# Designing a minibinder against an Id-2-related protein

The target was the DNA-binding protein inhibitor Id-2-related protein from Gammaproteobacteria.

Target sequence: MHYTEEQTAELNILIFYSVKTNDQGIKIHSTAPSEKIAAVQRLFEKGLVTHKDGGYLTELGLKAAEHAQSLILMLAPHKHSIAS

Starting binder sequence: SLESKLSKKQRKTIKKFENALDDILQNPDDAEKKEGFAKLYGDLNAYYDGLEKIEFKDDDEKARTKAAMDLVSKIQNELMEGAAEFNAKLASQ

Co-folded model of the target and the binder:
């Protein structure tokens, strides 16, 4: 069992929410690459984002995004102690 | 190319966005880079939303507007990929 390309696409969208946006959520336009449109739709169906095209993180989505960020930190090359 | 289908004004605006993204990707200052991603993402959305609201006079204007929207989406996808890579790098600090 390994991570799928679909899971990776969803995680990348979740991680993008940590980028400071100008008081707006995320919007994946209907002209975006089909893989990104499908990924944000799957996030919506899982209850992680507020709209089919993204919007804001839900309460569950916020936890998922925080976990994704924490995992990247723990798995990073040359990582510092996670006990700190 | 999609750029060849644009009006002069649209081509200038799209080029400005492309240059802004290139500048952000090459910026060595992490704080400026993060703020740059956020600001450019908002500017791209504002431009896209403006294009969506246009009522077209003819098929040529519709096609030009669609080409501009497609290019904005391509730039946004490149921005999101660069921001994801940047966020992964920051998390490794």
């Amino acid at each position: 069992m390994h991570y799928t390309e679909e899971q990776t696409a969803e995680l990348n969208i979740l991680i993008f929410y940590s980028v400071k946006t100008n008081d707006q959520g995320i919007k994946i336009h209907s002209t975006a690459p089909s893989e990104k449109i499908a990924a944000v739709q799957r996030l919506f169906e899982k209850g992680l984002v507020t709209h089919k095209d993204g919007g804001y993180l839900t309460e569950l989505g916020l936890k998922a995004a925080e976990h994704a960020q924490s995992l990247i930190l723990m798995l990073a090359p040359h990582k510092h102690s996670i006990a700190s | 190319s999609l750029e060849s289908k644009l009006s002069k004004k649209q081509r200038k605006t799209i080029k400005k966005f492309e240059n802004a993204l290139d500048d952000i990707l090459q910026n060595p200052d992490d704080a400026e880079k993060k703020e740059g991603f956020a600001k450019l993402y908002g500017d791209l959305n504002a431009y896209y939303d403006g294009l969506e609201k246009i009522e077209f006079k003819d098929d040529d204007e519709k096609a030009r507007t669609k080409a501009a929207m497609d290019l904005v989406s391509k730039i946004q996808n490149e921005l999101m990929e660069g921001a994801a890579e940047f966020n992964a790098k920051l998390a490794s600090q």

All structures, and all judgments of whether binding rose, fell or held steady, were computed rather than measured.

## A84N

After A84N, the binder showed a large gain in predicted affinity over the starting design. In the binder's third helix, A84 had rested against target N12. Asparagine formed a hydrogen bond to the backbone of N12 and also reached target I15. Its amide probably helped by supplying a polar anchor that a methyl group cannot offer. This candidate became the working design.

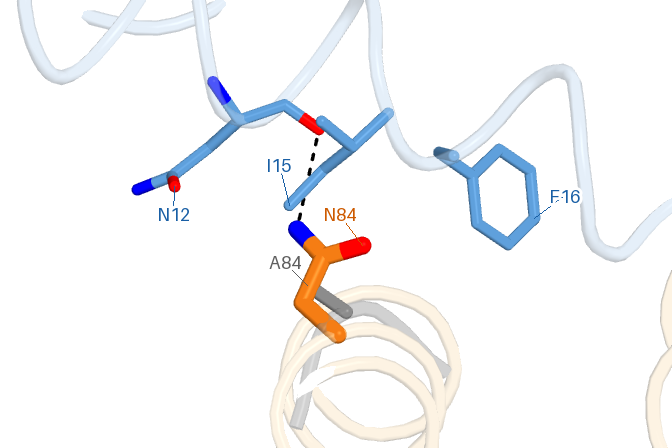
A84N beside target N12, I15 and F16, with the old side chain in gray, the new one in orange and target residues in blue. Each close-up shows one of several predicted models, with close polar atoms joined by dashes; the description keeps to bonds found in a majority of the models.

## Q76K/N87L

The prediction for Q76K/N87L was sharply reduced binding. Both positions lay in the third helix, where Q76 had hydrogen-bonded to target H29, and N87 to target S18 and the backbone of I15. Lysine cannot accept a hydrogen bond as glutamine can, and leucine's side chain forms none. The candidate could not be placed reliably on the target, however, so its contacts were unknown and neither substitution could be singled out. The working design stayed as it was.

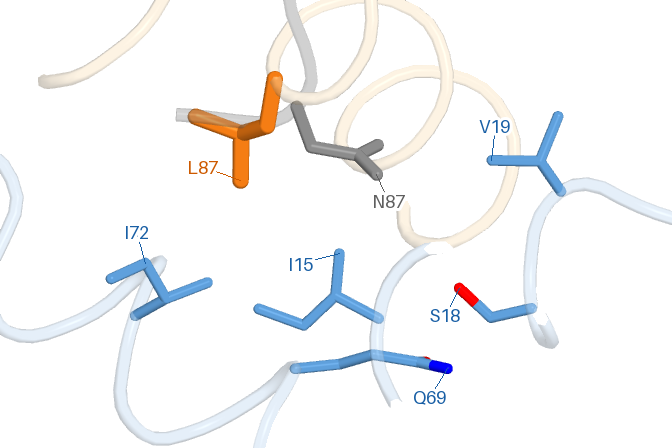
N87L with target I15, S18, V19, Q69 and I72.

## Y48S/N84L

Following Y48S/N84L, the modelled complex showed impaired binding. Y48, in the second helix, had lain against target H29 and T31 and hydrogen-bonded to T31. The shorter serine kept contact with H29 and bonded to it, but no longer reached T31. Leucine at 84 touched target N12 and I15 without the backbone hydrogen bond.

Contacts also shifted elsewhere, with binder F37 and A83 leaving target V19 and binder K34 meeting target T21. Losing either the aromatic ring or the amide could have accounted for the decline, and the pair was discarded.

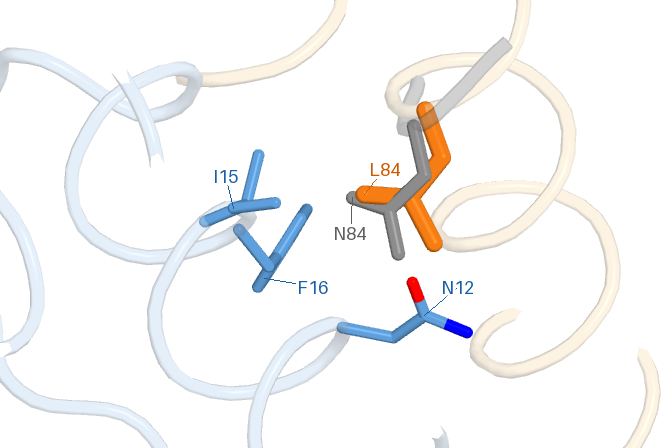
N84L with target N12, I15 and F16.

## Y41F/M69Y

The model suggested that Y41F/M69Y left affinity far lower than before. Y41, in the second helix, had nestled against target F16 and I26 while hydrogen-bonding to the backbone of K27. Phenylalanine kept the ring but lacked the hydroxyl that presumably made this bond. In the third helix, M69 had only grazed target T31, and tyrosine put a rigid ring in its place. No dependable bound structure emerged, so the missing hydroxyl was only a possible cause. Neither substitution was kept.

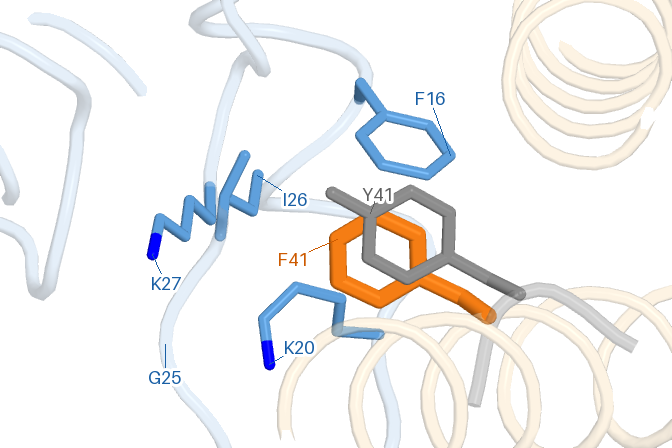
Y41F with target F16, K20, G25, I26 and K27.

## M69Q/N77D/N87Y

The computed effect of M69Q/N77D/N87Y was to weaken binding greatly. All three positions lay in the third helix. Glutamine made position 69, at the edge of target T31, more polar. Aspartate added a negative charge where N77 had touched target P33 and hydrogen-bonded to K36. Tyrosine replaced the small amide that had bonded to target I15 and S18.

The binding arrangement was too uncertain to explain the loss. The result counted against this combination without settling the worth of any one member, and the working design was unchanged.

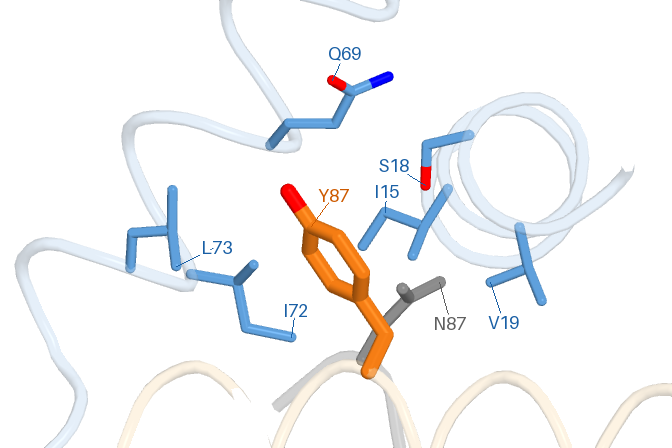
N87Y with target I15, S18, V19, Q69, I72 and L73.

## Y48Q/M69K/N87P

After Y48Q/M69K/N87P, the binder showed a loss in predicted affinity relative to the working design. Glutamine at 48 preserved the contact with target H29 and the hydrogen bond to T31, though it covered T31 less well than tyrosine. Lysine at 69, like methionine, only brushed T31. Proline at 87 touched target L73 but gave up the bonds to I15 and S18.

Binder E52 gained a hydrogen bond to target H29, while binder Q76 lost its own and A91 left target L73. Proline lacks a backbone NH and may have disturbed the helix, although its effect was not isolated. The candidate was set aside.

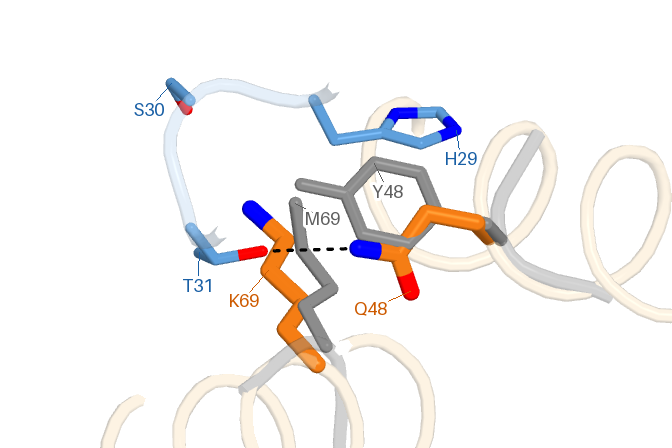
Y48Q and M69K with target H29, S30 and T31.

## A38S/M69Q/N87Y

For A38S/M69Q/N87Y, the prediction was enhanced binding. In the second helix, A38 had touched target K20, whereas serine hydrogen-bonded to target N22. Binder Q69 formed a hydrogen bond to target T31 through its backbone. Tyrosine at 87 exchanged asparagine's hydrogen bonds for broad contact with target I15, V19, Q69 and I72, a largely nonpolar patch that plausibly suited an aromatic ring.

M69Q and N87Y had fared badly alongside N77D, so their effect evidently depended on the accompanying substitution. All three present changes entered the working design, with the credit undivided.

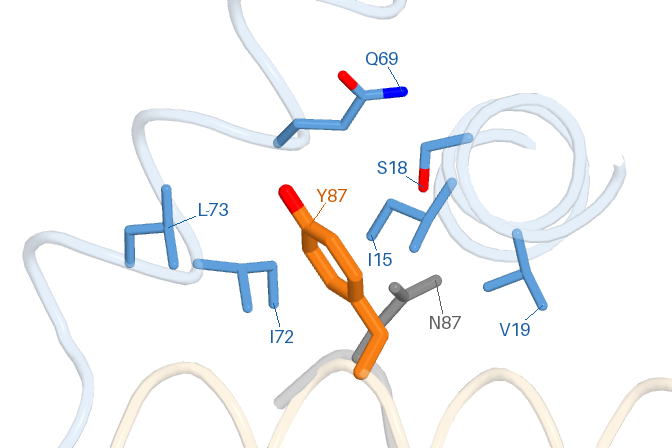
N87Y among target I15, S18, V19, Q69, I72 and L73.

## G42Y/Y87H

Following G42Y/Y87H, the complex showed poorer predicted binding. G42, in the second helix, had hardly met target Q24. Tyrosine lay against that residue and hydrogen-bonded to its backbone and to target K20. Histidine at 87 retained contact with target V19 and Q69 and bonded to the latter, but lost I15 and I72.

Binder K66 and Q69 also lost their interactions with target T31, and binder L79 left F16. The new polar contacts may not have repaid the lost hydrophobic burial. The working design kept G42 and Y87.

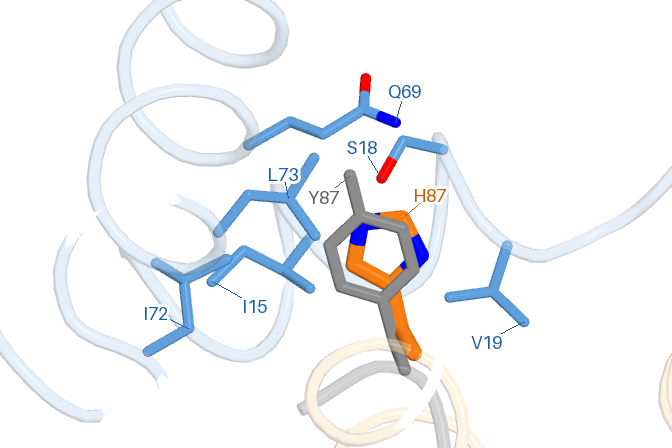
Y87H with target I15, S18, V19, Q69, I72 and L73.

## Q69E/N84V

The model put affinity lower than before with Q69E/N84V. Glutamate at binder position 69 made only glancing contact with target T31, and the backbone hydrogen bond disappeared. Valine at 84 sat against target N12 and I15 but, like leucine earlier, lacked the bond to the N12 backbone. Binder D49 also lost its salt bridge to target K27, and K66 left T31.

The result was consistent with a preference for an amide at 84, though the added charge at 69 might also have mattered. Both substitutions were dropped.

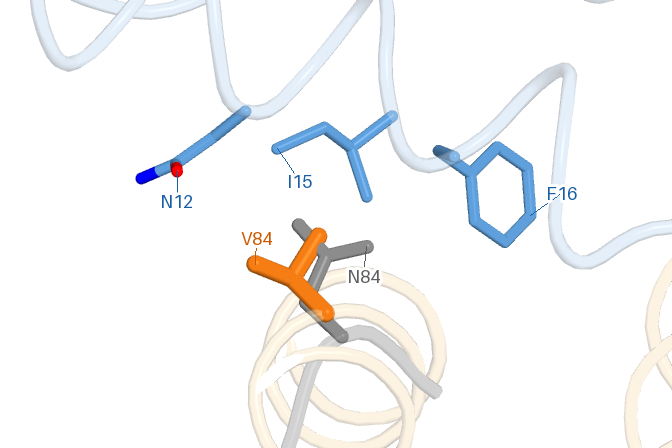
N84V with target N12, I15 and F16.

## Q26K

Q26K left predicted binding about as it was. Position 26, in the binder's first helix, made no lasting target contact as either glutamine or lysine, so the new charge had no evident partner. The backbone hydrogen bond from binder Q69 to target T31 vanished without a clear penalty, suggesting that it contributed little by itself. The working design retained Q26.

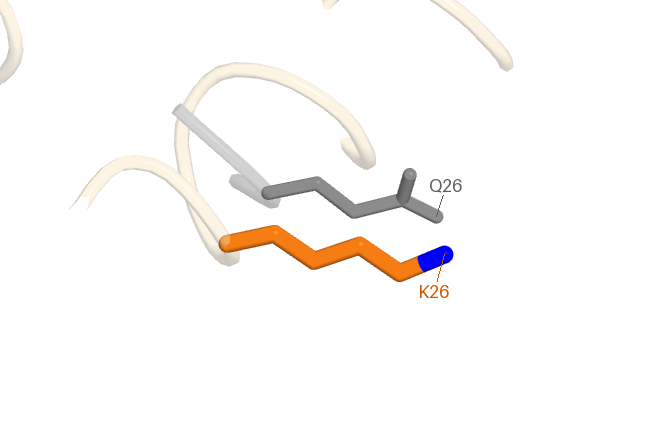
Q26K, with no target residue close enough to be drawn.

## L79R/A91K

After L79R/A91K, the binder showed a steep loss in predicted affinity. In the third helix, L79 had leaned on target F16 and A91 on target L73. Both substitutions put long, positively charged side chains against hydrophobic partners, where shedding water would be costly. That explanation remained an inference, because the model found no trustworthy placement for the binder. The pair was not carried forward.

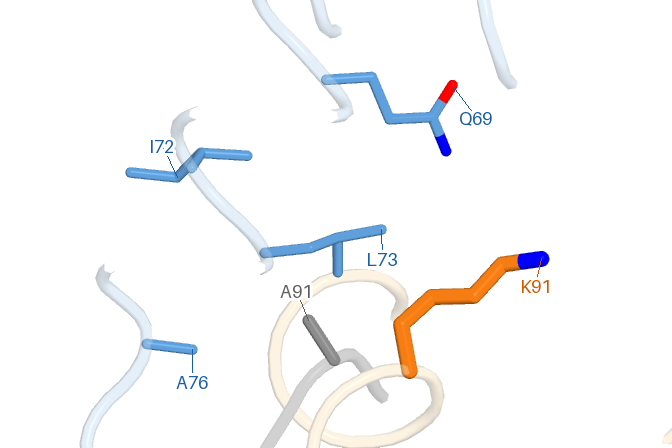
A91K with target Q69, I72, L73 and A76.

## L79W/Q93W

The call for L79W/Q93W was a large reduction in predicted binding. Tryptophan kept position 79 hydrophobic beside target F16 but added considerable bulk. Q93, in the loop at the binder's end, had only skimmed target K79. Again the bound arrangement was unresolved. Together with the arginine result, this hinted that position 79 had little room for a large side chain, though neither test changed it alone. The working design stood.

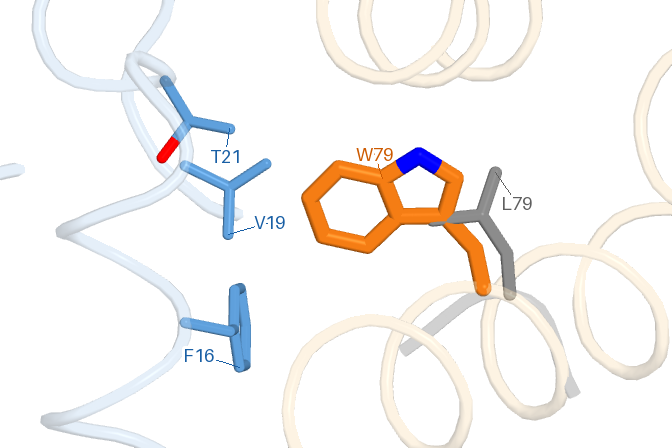
L79W with target F16, V19 and T21.

## D30H/D70L

Following D30H/D70L, the modelled complex showed improved binding. Position 30, in the second helix, had no persistent target contact before or after. In the third helix, D70 had scarcely reached target T31, whereas leucine settled against it. Threonine carries a methyl group, and a nonpolar neighbor may have suited it better than a carboxylate. D70L offered the more visible explanation, but an indirect contribution from D30H could not be excluded. Both joined the working design.

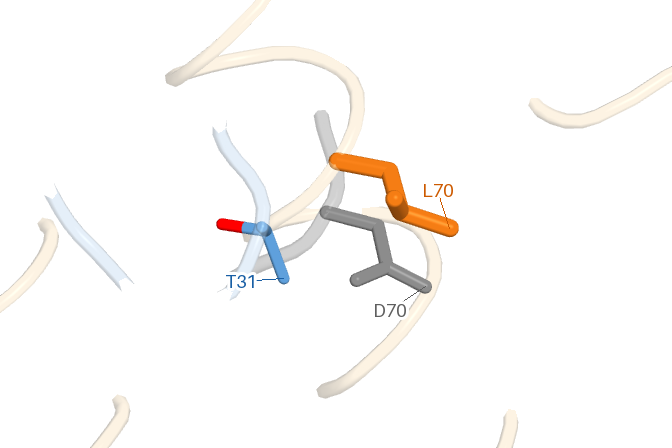
D70L beside target T31.

## Y41I

The model suggested that Y41I left affinity far below that of the working design. Tyrosine had contacted target F16, K20 and I26 and hydrogen-bonded to the backbone of K27. Isoleucine retained only F16. Binder Q76 picked up a bond to the K27 backbone, but S38 lost its bond to target N22 and N84 left I15.

This single substitution showed that hydrophobic character alone was insufficient at 41. The site probably needed tyrosine's reach, its hydroxyl or both, and Y41 was retained.

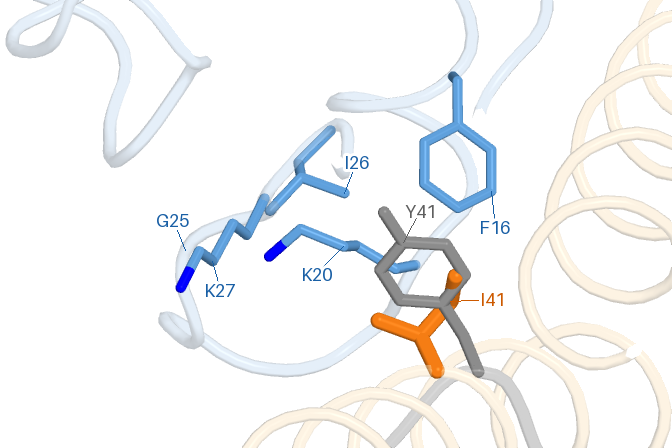
Y41I with target F16, K20, G25, I26 and K27.

## Y41F/E52S/L70R

What Y41F/E52S/L70R did to predicted binding was weaken it severely. Phenylalanine preserved contact with target F16 and I26 but lost K20 and the bond to the K27 backbone. Serine at 52, in the second helix, gave up glutamate's salt bridge to K27. Arginine at 70 still lay against target T31, although binder K66 no longer did, and N84 shifted its packing from target I15 to N12.

Releasing both the backbone and the charged tip of target K27 was a plausible cause, but the substitutions were not separated. None was adopted.

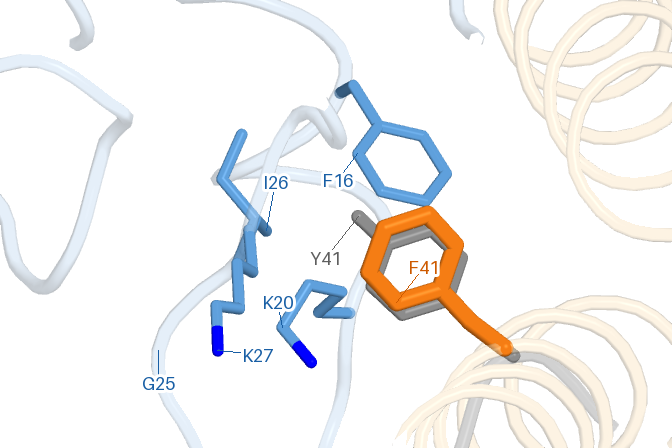
Y41F with target F16, K20, G25, I26 and K27.

## Y41I/Q76Y/A91F

After Y41I/Q76Y/A91F, the binder's computed affinity fell far short of the working design's. Isoleucine again touched only target F16. Tyrosine at 76 lay against target K27 and H29 in place of glutamine's hydrogen bond to H29, and phenylalanine at 91 kept alanine's contact with L73.

Binder Y48 and S73 gained hydrogen bonds to the target loop spanning H29 to T31, while S38 lost N22 and Y87 left L73. Since Y41I had been very damaging alone, the added rings did not rescue it, and their own value remained uncertain. The candidate was discarded.

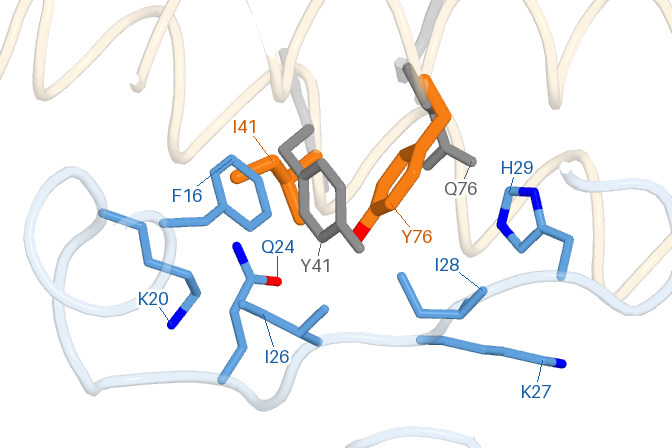
Y41I and Q76Y with target F16, K20, Q24, I26, K27, I28 and H29.

## N77D/K89S

The prediction for N77D/K89S was stronger binding. Aspartate kept asparagine's contact with target P33 and turned the hydrogen bond to K36 into a salt bridge. Position 89, also in the third helix, had no stable target contact as lysine or serine. Binder Y41 lost its contact with target K20.

Charge pairing with K36 was the likeliest benefit, though K89S was not tested separately. N77D had earlier belonged to a very poor candidate lacking S38, H30, L70 and S89, so any benefit appeared to depend on context. Both substitutions were carried forward.

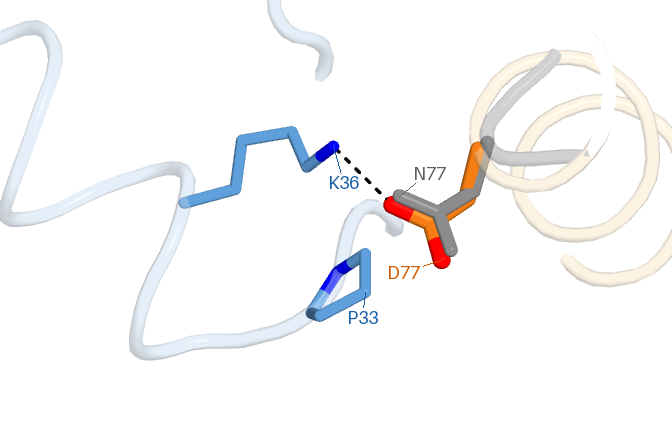
N77D with target P33 and K36.

## The final design

The best design carried D30H/A38S/M69Q/D70L/N77D/A84N/N87Y/K89S. Its interface was modelled with confidence, and its predicted binding was far better than that of the start.

Final binder sequence: SLESKLSKKQRKTIKKFENALDDILQNPDHAEKKEGFSKLYGDLNAYYDGLEKIEFKDDDEKARTKAAQLLVSKIQDELMEGANEFYASLASQ

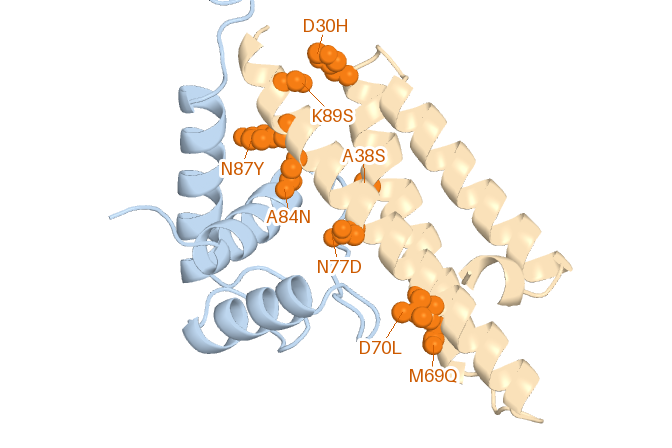
The whole final complex, with the target in pale blue, the binder in pale orange and side chains that differ from the start as orange spheres.

## What the target wants from a binder

The predictions favored a hydrophobic center around target F16, formed by binder Y41, L79, M80 and A83, with polar anchors around it. The firmest evidence came from single substitutions. Tyrosine at 41 combined ring packing with a bond to the target K27 backbone, and asparagine at 84 bonded to the backbone of target N12 and, in the final complex, F16.

Combined substitutions gave more tentative support to a small hydroxyl side chain at 38 for target T21 and N22, tyrosine at 87 for the patch around target I72 and L73, and leucine at 70 against target T31. They also favored acids at 52 and 77, opposite target K27 and K36, and tyrosine at 48, which joined binder N45 and S73 in holding target H29 and T31.

The predictions argued most clearly against replacing Y41. With less certainty, they disfavored aliphatic residues at 84, large or charged residues at 79, lysine at 91 and proline at 87. Extra contacts did not reliably compensate for lost anchors, and substitutions from a poor combination could still belong in a better one.